The target is a PadR family transcriptional regulator from Alphaproteobacteria.

Target sequence: MTRTRVPSPQTKKILSALLDEGDRGDYGYELIRRLGIKSGTLYPILMRLADQGFMEAEWRDPSPPGRPPRQVYRLTARGVELARQNPPELGRNVRASTGPATA

Starting nanobody, numbered sequentially like the target: QVQLQESGGGLVQAGGSLRLSCAASGSIDSFENLDWDRQAPGKQRELVATIPFIGIAEYADSVKGRFTISRDNAKNTVYLQMNSLKPEDTAVYYCNAREETPDDPEPNYWGQGTQVTVSS

Here is the predicted structure of the unmutated complex.
């Protein structure tokens, strides 16, 4: 960690989602949908990750022609390391310590 | 909800400059992109410039090298610096913000517009 504090639960979820996408990255609206977080929570976290060198944004051509281009977000190498060191609780679901949890 | 208000429009001679401002009544942190669009009489509205919350701005080909979009997140304000203005830049300019949802990625918030008129 570059700081003495562990990333917030929301930040851990975002890091894990971006880690899963690898170099392809992910769109903001997909992160909102998949993680159930609001845009007002997502974008400030993404900005902090970018400022700290953990994430970067790239313009991607729109799938349907005539739409504006959209930002895709992906982890840097430092961001991948941060994500791997800080998995969310959901990522260790169904381990021996979880017992009979159905989800 | 966030309100957007444009200012800085007016009458200017060809070759001149104007700076447009778009002040938001609240935080712009929830918007992935803030855009300037324009609409000339009898024409379709077109994207002029877009600035993402994170990353590098993009421009319509017709304004590249002449217009610059920028933002001041602390002041919740977006700017459009317009240089080397041409009569074909005459239009109502709109600030707009996109609230990303899985179902509707279209811009959801629009200002009332500011008139820019470029005379010969």
């Amino acid at each position: 960690m570059t700081r003495t504090r562990v990333p917030s639960p929301q930040t851990k979820k975002i890091l894990s989602a971006l880690l899963d996408e690898g170099d392809r990255g992910d769109y903001g609206y997909e992160l909102i949908r998949r993680l159930g977080i609001k845009s007002g929570t997502l974008y400030p976290i993404l900005m902090r990750l970018a400022d700290q060198g953990f994430m970067e944004a790239e313009w991607r051509d729109p799938s349907p022609p005539g739409r504006p281009p959209r930002q895709v977000y992906r982890l840097t190498a430092r961001g991948v390391e941060l994500a791997r060191q800080n998995p969310p609780e959901l990522g260790r679901n169904v381990r021996a310590s979880t017992g009979p949890a159905t989800a | 909800q966030v309100q957007l208000q444009e200012s800085g429009g007016g009458l200017v001679q060809a070759g001149g400059s104007l700076r447009l401002s778009c002040a938001a009544s609240g935080s712009i942190d929830s918007f992935e992109n803030l855009d300037w669009d324009r609409q000339a009489p009898g024409k379709q509205r077109e994207l002029v410039a877009t600035i993402p919350f994170i990353g590098i701005a993009e421009y319509a080909d017709s304004v590249k090298g002449r217009f610059t979009i920028s933002r001041d997140n602390a002041k919740n304000t977006v700017y459009l610096q317009m240089n080397s203005l041409k009569p074909e830049d005459t239009a109502v300019y709109y600030c707009n913000a996109r609230e990303e949802t899985p179902d509707d990625p279209e811009p959801n918030y629009w200002g009332q517009g500011t008139q820019v008129t470029v005379s010969s």

Every structure and binding outcome here is a computed prediction, and none comes from an experiment.

## Positions 57 and 100

Is Ala57Gly/Glu100Arg predicted to be the better binder? The binder's Ala57, in CDR2, grazes target Trp59, while Glu100, in CDR3, rests on target Tyr29 and forms a salt bridge with Arg70.

No, it is predicted to be comparable, so the parent sequence stays. Gly57 makes no lasting contact, and Arg100 lies against target Arg70. Trading a salt bridge for two neighboring positive charges should be costly, and the contacts do not explain why it is tolerated.

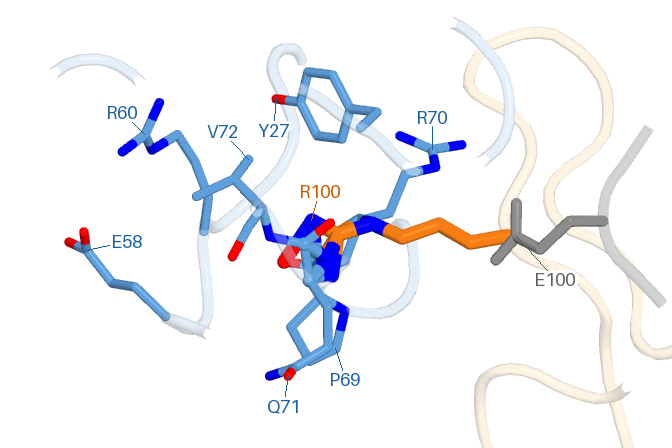
Glu100Arg near target Arg70 and Gln71, with the old side chain gray, the new one orange and target residues blue. Only one of the repeated predictions is pictured each time, with dashes for its possible hydrogen bonds; some don't hold up in repeat predictions, and the text doesn't count them.

## Positions 56 and 57

Is Ile56Leu/Ala57Tyr an upgrade? In CDR2, the backbone of Ile56 hydrogen-bonds to target Trp59, which Ala57 just brushes.

No, it is a predicted downgrade and is dropped. The mutant cannot be placed reliably on the target. Altered branching or a bulky ring might disturb this stretch of backbone, but we cannot separate the two.

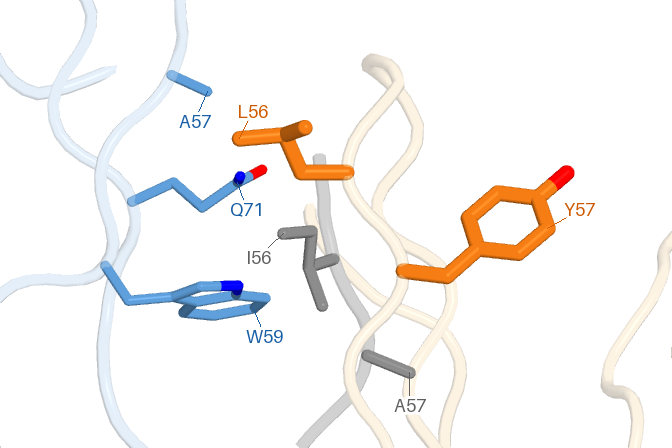
Ile56Leu/Ala57Tyr with target Ala57, Trp59 and Gln71.

## Positions 29 and 105

Is Asp29Met/Pro105Leu predicted to bring about stronger binding than that of the parent sequence? Asp29, in CDR1, lightly touches target Ser39 and Tyr43, and the backbone of Pro105, in CDR3, hydrogen-bonds to target Arg70.

No, predicted binding roughly matches, and neither edit is kept. The mutant's placement is uncertain, so this is weak evidence that either position accepts these hydrophobic replacements.

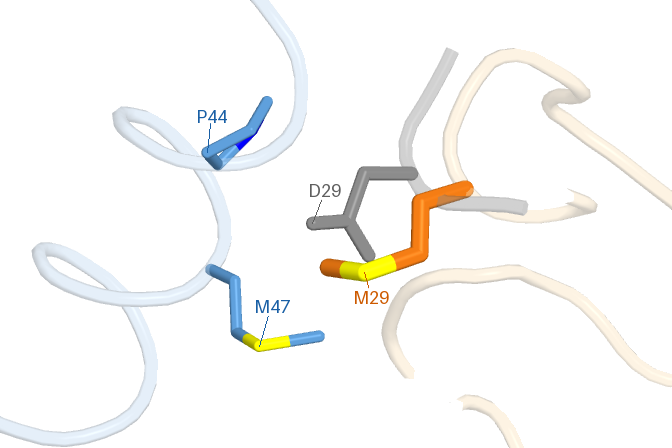
Asp29Met with target Pro44 and Met47.

## Positions 53 and 57

Does Phe53Val/Ala57Thr disrupt association with the target? Phe53, in CDR2, sits against Tyr43 and Met47 on a target helix, while the binder's Ala57 skims target Trp59.

No, association is predicted to improve, and both edits enter the parent sequence. Val53 keeps both helix contacts, and Thr57 has no persistent partner. A compact side chain may fit the helix more comfortably, or threonine may favor an extended backbone.

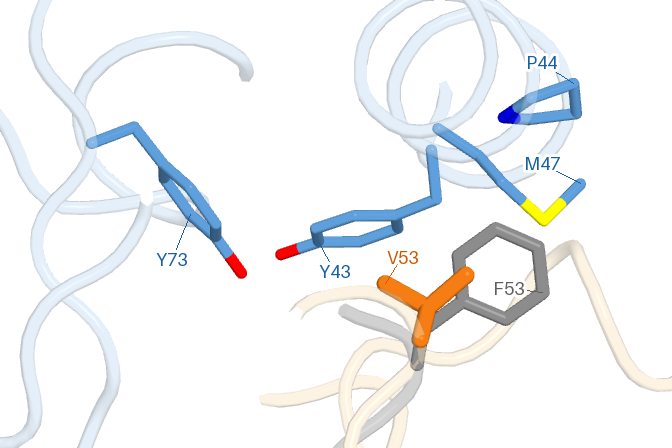
Phe53Val with target Tyr43 and Met47.

## Positions 29 and 56

Does Asp29Glu/Ile56Val affect how the nanobody binds? In the new parent sequence, Asp29 leans on target Met47 and Ile56 only grazes target Trp59.

It doesn't appear to in the predictions, so we keep neither edit. Glu29 retains the Met47 contact, and the backbone of Val56 hydrogen-bonds to Trp59. Both edits preserve the character of the side chain, which may be why little changes.

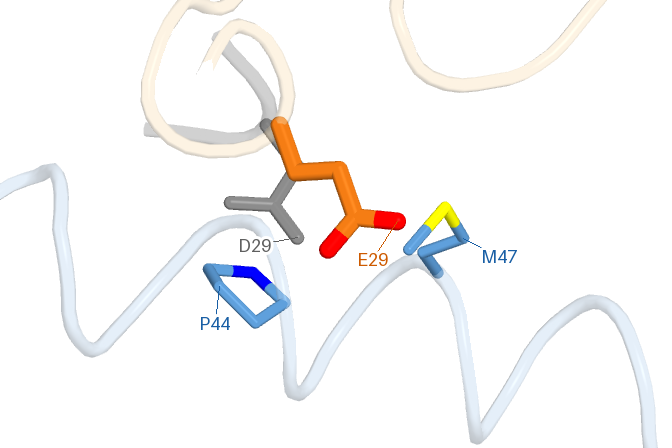
Asp29Glu with target Pro44 and Met47.

## Positions 53, 98 and 102

How does binding shift, if at all, with Val53Ile/Arg98Ala/Pro102Glu? Val53 contacts target Tyr43 and Met47. In CDR3, Arg98 lies against target Arg70 despite their like charges, and Pro102 brushes target Arg33.

Predicted binding shifts downward, and the mutant is set aside. Ile53 holds only Tyr43, Ala98 loses steady contact, and Glu102 just reaches target Tyr29. Lost packing may outweigh any relief of charge repulsion, though no single edit can be blamed.

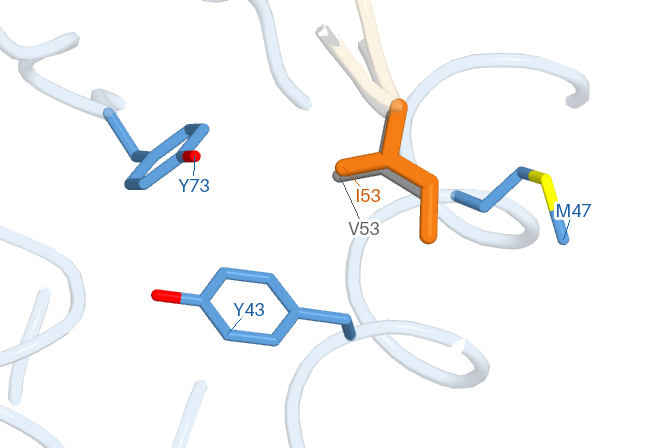
Val53Ile with target Tyr43, Met47 and Tyr73.

## Positions 50 and 54

Is Thr50Glu/Ile54Pro predicted to bind better? In CDR2, Thr50 currently has no stable partner. Ile54 nestles among target Leu46, Met47, Ala57 and Tyr73, and its backbone hydrogen-bonds to Gln71.

No, it is predicted to be far worse and is discarded. No dependable pose emerges. Proline constrains the backbone, lacks an amide hydrogen and cannot match isoleucine's hydrophobic reach, so it is a plausible cause, but the new charge at 50 could contribute.

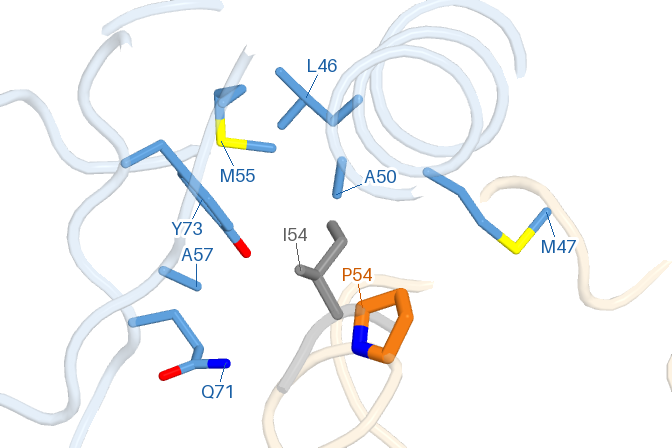
Ile54Pro, laid onto the parent sequence's pose, with target Leu46, Met47, Ala57 and Tyr73.

## Position 52

Is Pro52Ser an upgrade? This CDR2 proline rests on target Trp59.

Yes, it is a predicted upgrade and joins the parent sequence. Ser52 hydrogen-bonds to target Gln71, as the binder's Asn33 now does too. Glu32 gains packing on target Tyr73 and Ile56 on target Ala57, while Ile54 leaves target Leu46 and Met47, and Ser30 loses its backbone bond to target Ser39. With only one edit, the credit is clear. The hydroxyl probably suits the glutamine's amide, and removing proline may let the loop resettle.

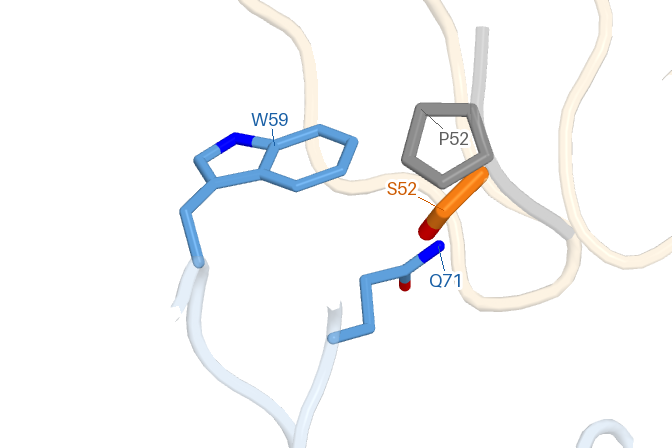
Pro52Ser with target Trp59 and Gln71.

## Positions 29 and 54

Is Asp29Tyr/Ile54Tyr predicted to give stronger binding? Asp29 touches target Met47, and Ile54 now sits against target Ala50 and Ala57.

No, predicted binding weakens sharply, and the parent sequence stands. The mutant finds no trustworthy pose. A tyrosine may be too large for the space isoleucine occupies, although the ring at 29 could also interfere.

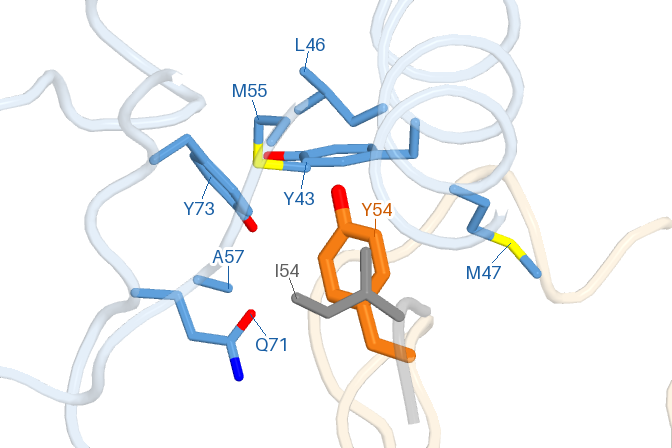
Ile54Tyr with target Leu46, Met47, Ala57 and Tyr73.

## Positions 56 and 99

Does Ile56Asp/Glu99Asp disrupt association? Ile56 lies against Ala57 and Trp59 on a target strand, and Glu99, in CDR3, hydrogen-bonds to target Ser39.

No, the prediction is that association is promoted, and both edits carry forward. Asp56 stays on Trp59 and adds a hydrogen bond to target Gln71, while Asp99 keeps Ser39. Ser52 gains packing on Trp59, but the binder's Asn33 and Glu58 lose their bonds to Gln71 and Trp59, respectively. A carboxylate can accept a hydrogen bond where isoleucine cannot, which may explain the gain, though shortening residue 99 might also help.

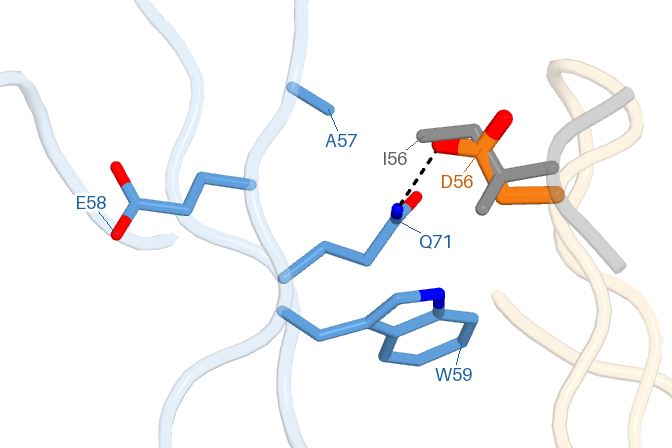
Ile56Asp with target Trp59 and Gln71.

## Positions 32 and 50

Does Glu32Asp/Thr50Phe affect binding? Glu32, in CDR1, packs against target Tyr43 and Tyr73 and hydrogen-bonds to both. Thr50 now contacts target Trp59.

It seems to: predicted binding weakens greatly, and both edits are dropped. The pose becomes unreliable. Aspartate keeps the charge but is one carbon shorter and may not reach both tyrosines, while phenylalanine could crowd Trp59.

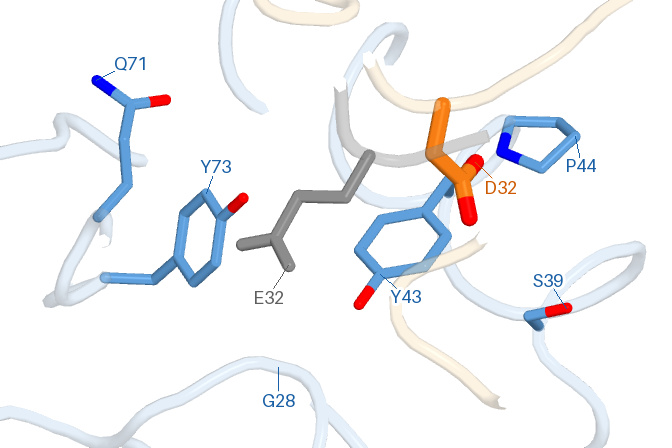
Glu32Asp, laid onto the parent sequence's pose, with target Tyr43 and Tyr73.

## Positions 33, 52 and 99

Which way, if any, does binding move with Asn33Ser/Ser52Arg/Asp99Phe? Asn33, in CDR1, grazes target Trp59. Ser52 touches that ring and hydrogen-bonds to target Gln71, and Asp99 hydrogen-bonds to target Ser39.

It moves far downward in the predictions, so nothing is kept. Ser33 has no steady contact, and Phe99 only skims target Ser39 and Tyr43. Arg52 lies along Gln71 but bonds to the backbone of target Pro69 instead. Ile54 moves from target Ala50 and Ala57 to Met47 and Tyr73, and Asp56 leaves Trp59. The larger side chains probably displace a well-fitted polar network.

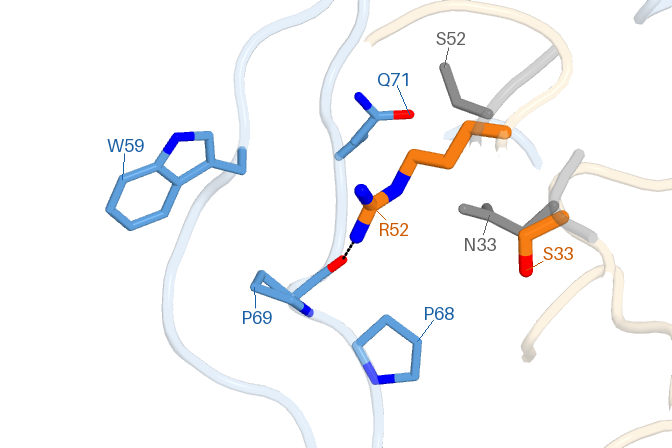
Asn33Ser/Ser52Arg with target Trp59, Pro69 and Gln71.

## Position 54

Is Ile54Val predicted to be the better binder? Ile54 spans Ala50 on the target's helix and Ala57 on its strand.

No, it is predicted to be worse, and isoleucine stays. Val54 touches only Ala50, so one missing carbon apparently leaves the site underfilled. Together with the proline and tyrosine mutants, this suggests a need for a hydrophobic side chain of just the right reach.

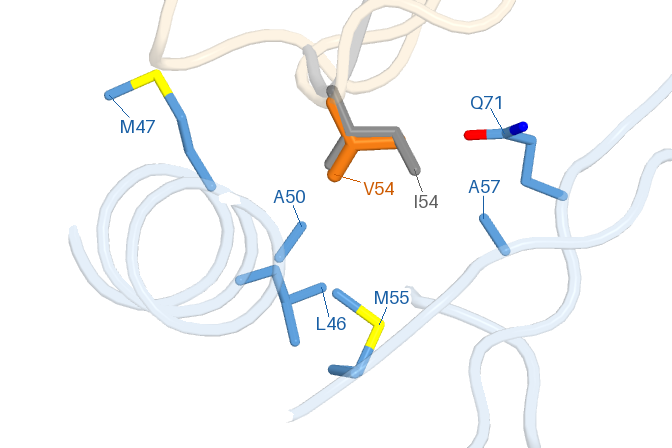
Ile54Val with target Ala50 and Ala57.

## Position 32

Is Glu32Met an upgrade? Glu32 both packs against and hydrogen-bonds to target Tyr43 and Tyr73.

No, it is a large predicted downgrade and is not kept. No credible pose is found. Methionine offers similar length but no carboxylate for the two hydroxyls. Recall that the aspartate mutant had the carboxylate without the length: this site seems to need both.

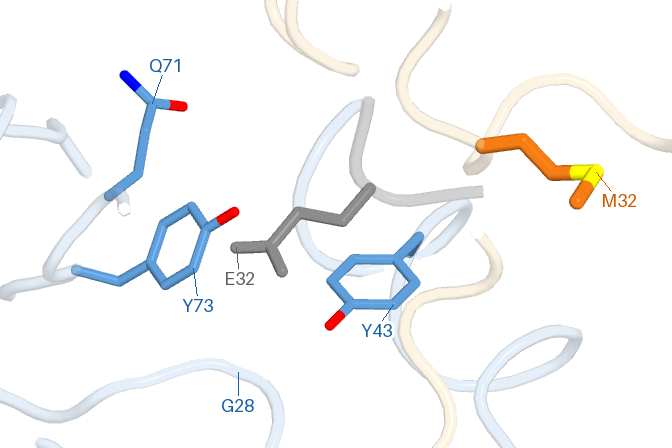
Glu32Met, laid onto the parent sequence's pose, with target Tyr43 and Tyr73.

## Positions 33, 104 and 107

Is Asn33His/Asp104Gly/Pro107Arg predicted to bring about stronger binding? Asn33 makes only slight contact with target Trp59, and neither Asp104 nor Pro107, both in CDR3, has a regular partner.

Yes, predicted binding strengthens, and all three edits join the parent sequence. His33 settles against target Trp59 and Gln71, Gly104 brushes target Arg67, and Arg107 hydrogen-bonds to target Ser39. The binder's Asp99 also gains packing on target Tyr43. A flat ring beside tryptophan and a long hydrogen-bond donor plausibly extend the interface, but their shares are unknown.

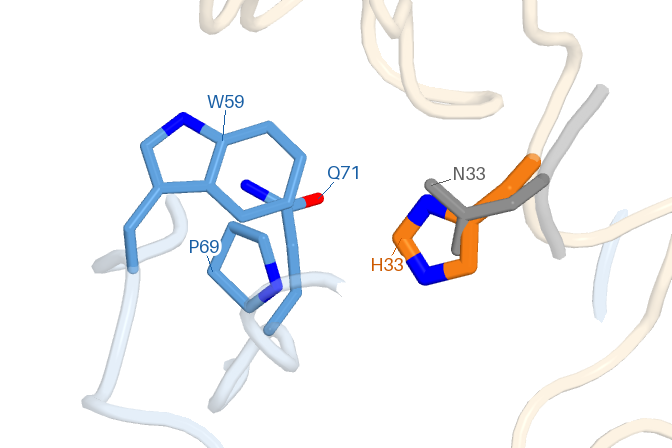
Asn33His with target Trp59, Pro69 and Gln71.

## Positions 32 and 107

Does Glu32Trp/Arg107Asp disrupt association? Glu32 links target Tyr43 and Tyr73, and Arg107 hydrogen-bonds to target Ser39.

Yes, severe disruption is predicted, and the mutant is discarded. Neither new residue keeps a steady contact, and the binder shifts. Its Phe31 picks up target Tyr43, but Asp29, Ile54 and Asp99 lose target Met47, Ala50 and Tyr43, respectively. Losing Glu32 is probably enough, given the methionine result, although the reversed charge at 107 may add to the cost.

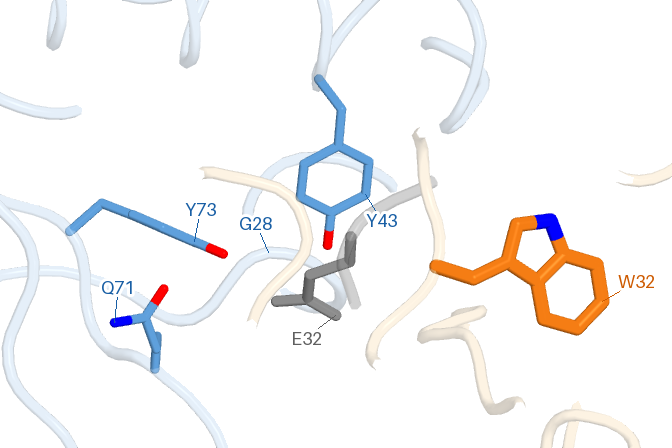
Glu32Trp with target Tyr43, Gln71 and Tyr73.

## Position 29

Does Asp29Glu on its own affect binding? Asp29 still leans on target Met47.

It doesn't appear to change predicted binding, so aspartate remains. Glu29 makes the same contact, suggesting that either acid's length will serve here.

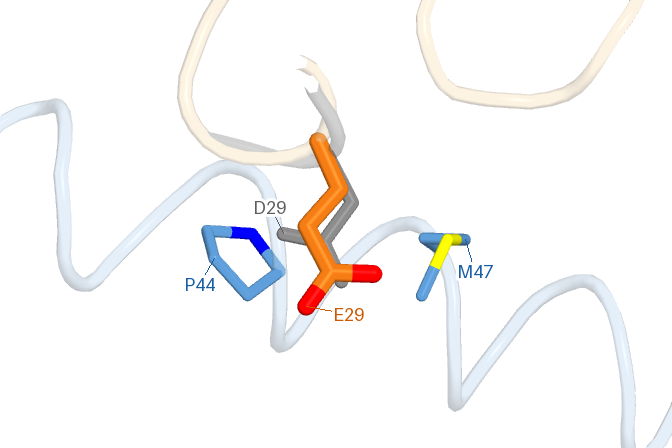
Asp29Glu with target Pro44 and Met47.

## What this target favors

The best design carries Asn33His/Pro52Ser/Phe53Val/Ile56Asp/Ala57Thr/Glu99Asp/Asp104Gly/Pro107Arg. It has a confidently modelled interface and is predicted to bind far better than the starting nanobody.

Its sequence is: QVQLQESGGGLVQAGGSLRLSCAASGSIDSFEHLDWDRQAPGKQRELVATISVIGDTEYADSVKGRFTISRDNAKNTVYLQMNSLKPEDTAVYYCNARDETPDGPERNYWGQGTQVTVSS

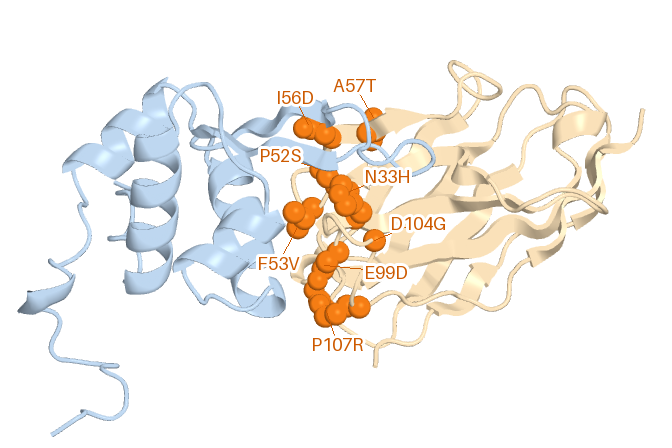
The final complex, with the target pale blue, the binder pale orange and side chains that differ from the start as orange spheres.

So what does this target want? The predictions favor glutamate at binder position 32, reaching target Tyr43 and Tyr73, and isoleucine at 54, spanning target Ala50 and Ala57. They also favor a small polar serine at 52, bonded to target Gln71, and accept either acid at 29. Single edits support each of these choices.

Other preferences rest on combined edits. Compact Val53 suits target Tyr43 and Met47, while His33 and Asp56 suit target Trp59 and Gln71. In CDR3, Asp99 and Arg107 provide hydrogen bonds to target Ser39, and Arg98, Glu100, Thr101 and Pro102 cover target Arg67, Pro68, Arg70 and Tyr29.

The predictions argue against replacing Glu32 or shortening Ile54. Less certainly, they disfavor proline or tyrosine at 54, glutamate or phenylalanine at 50, and bulky residues at 52, 57 and 99.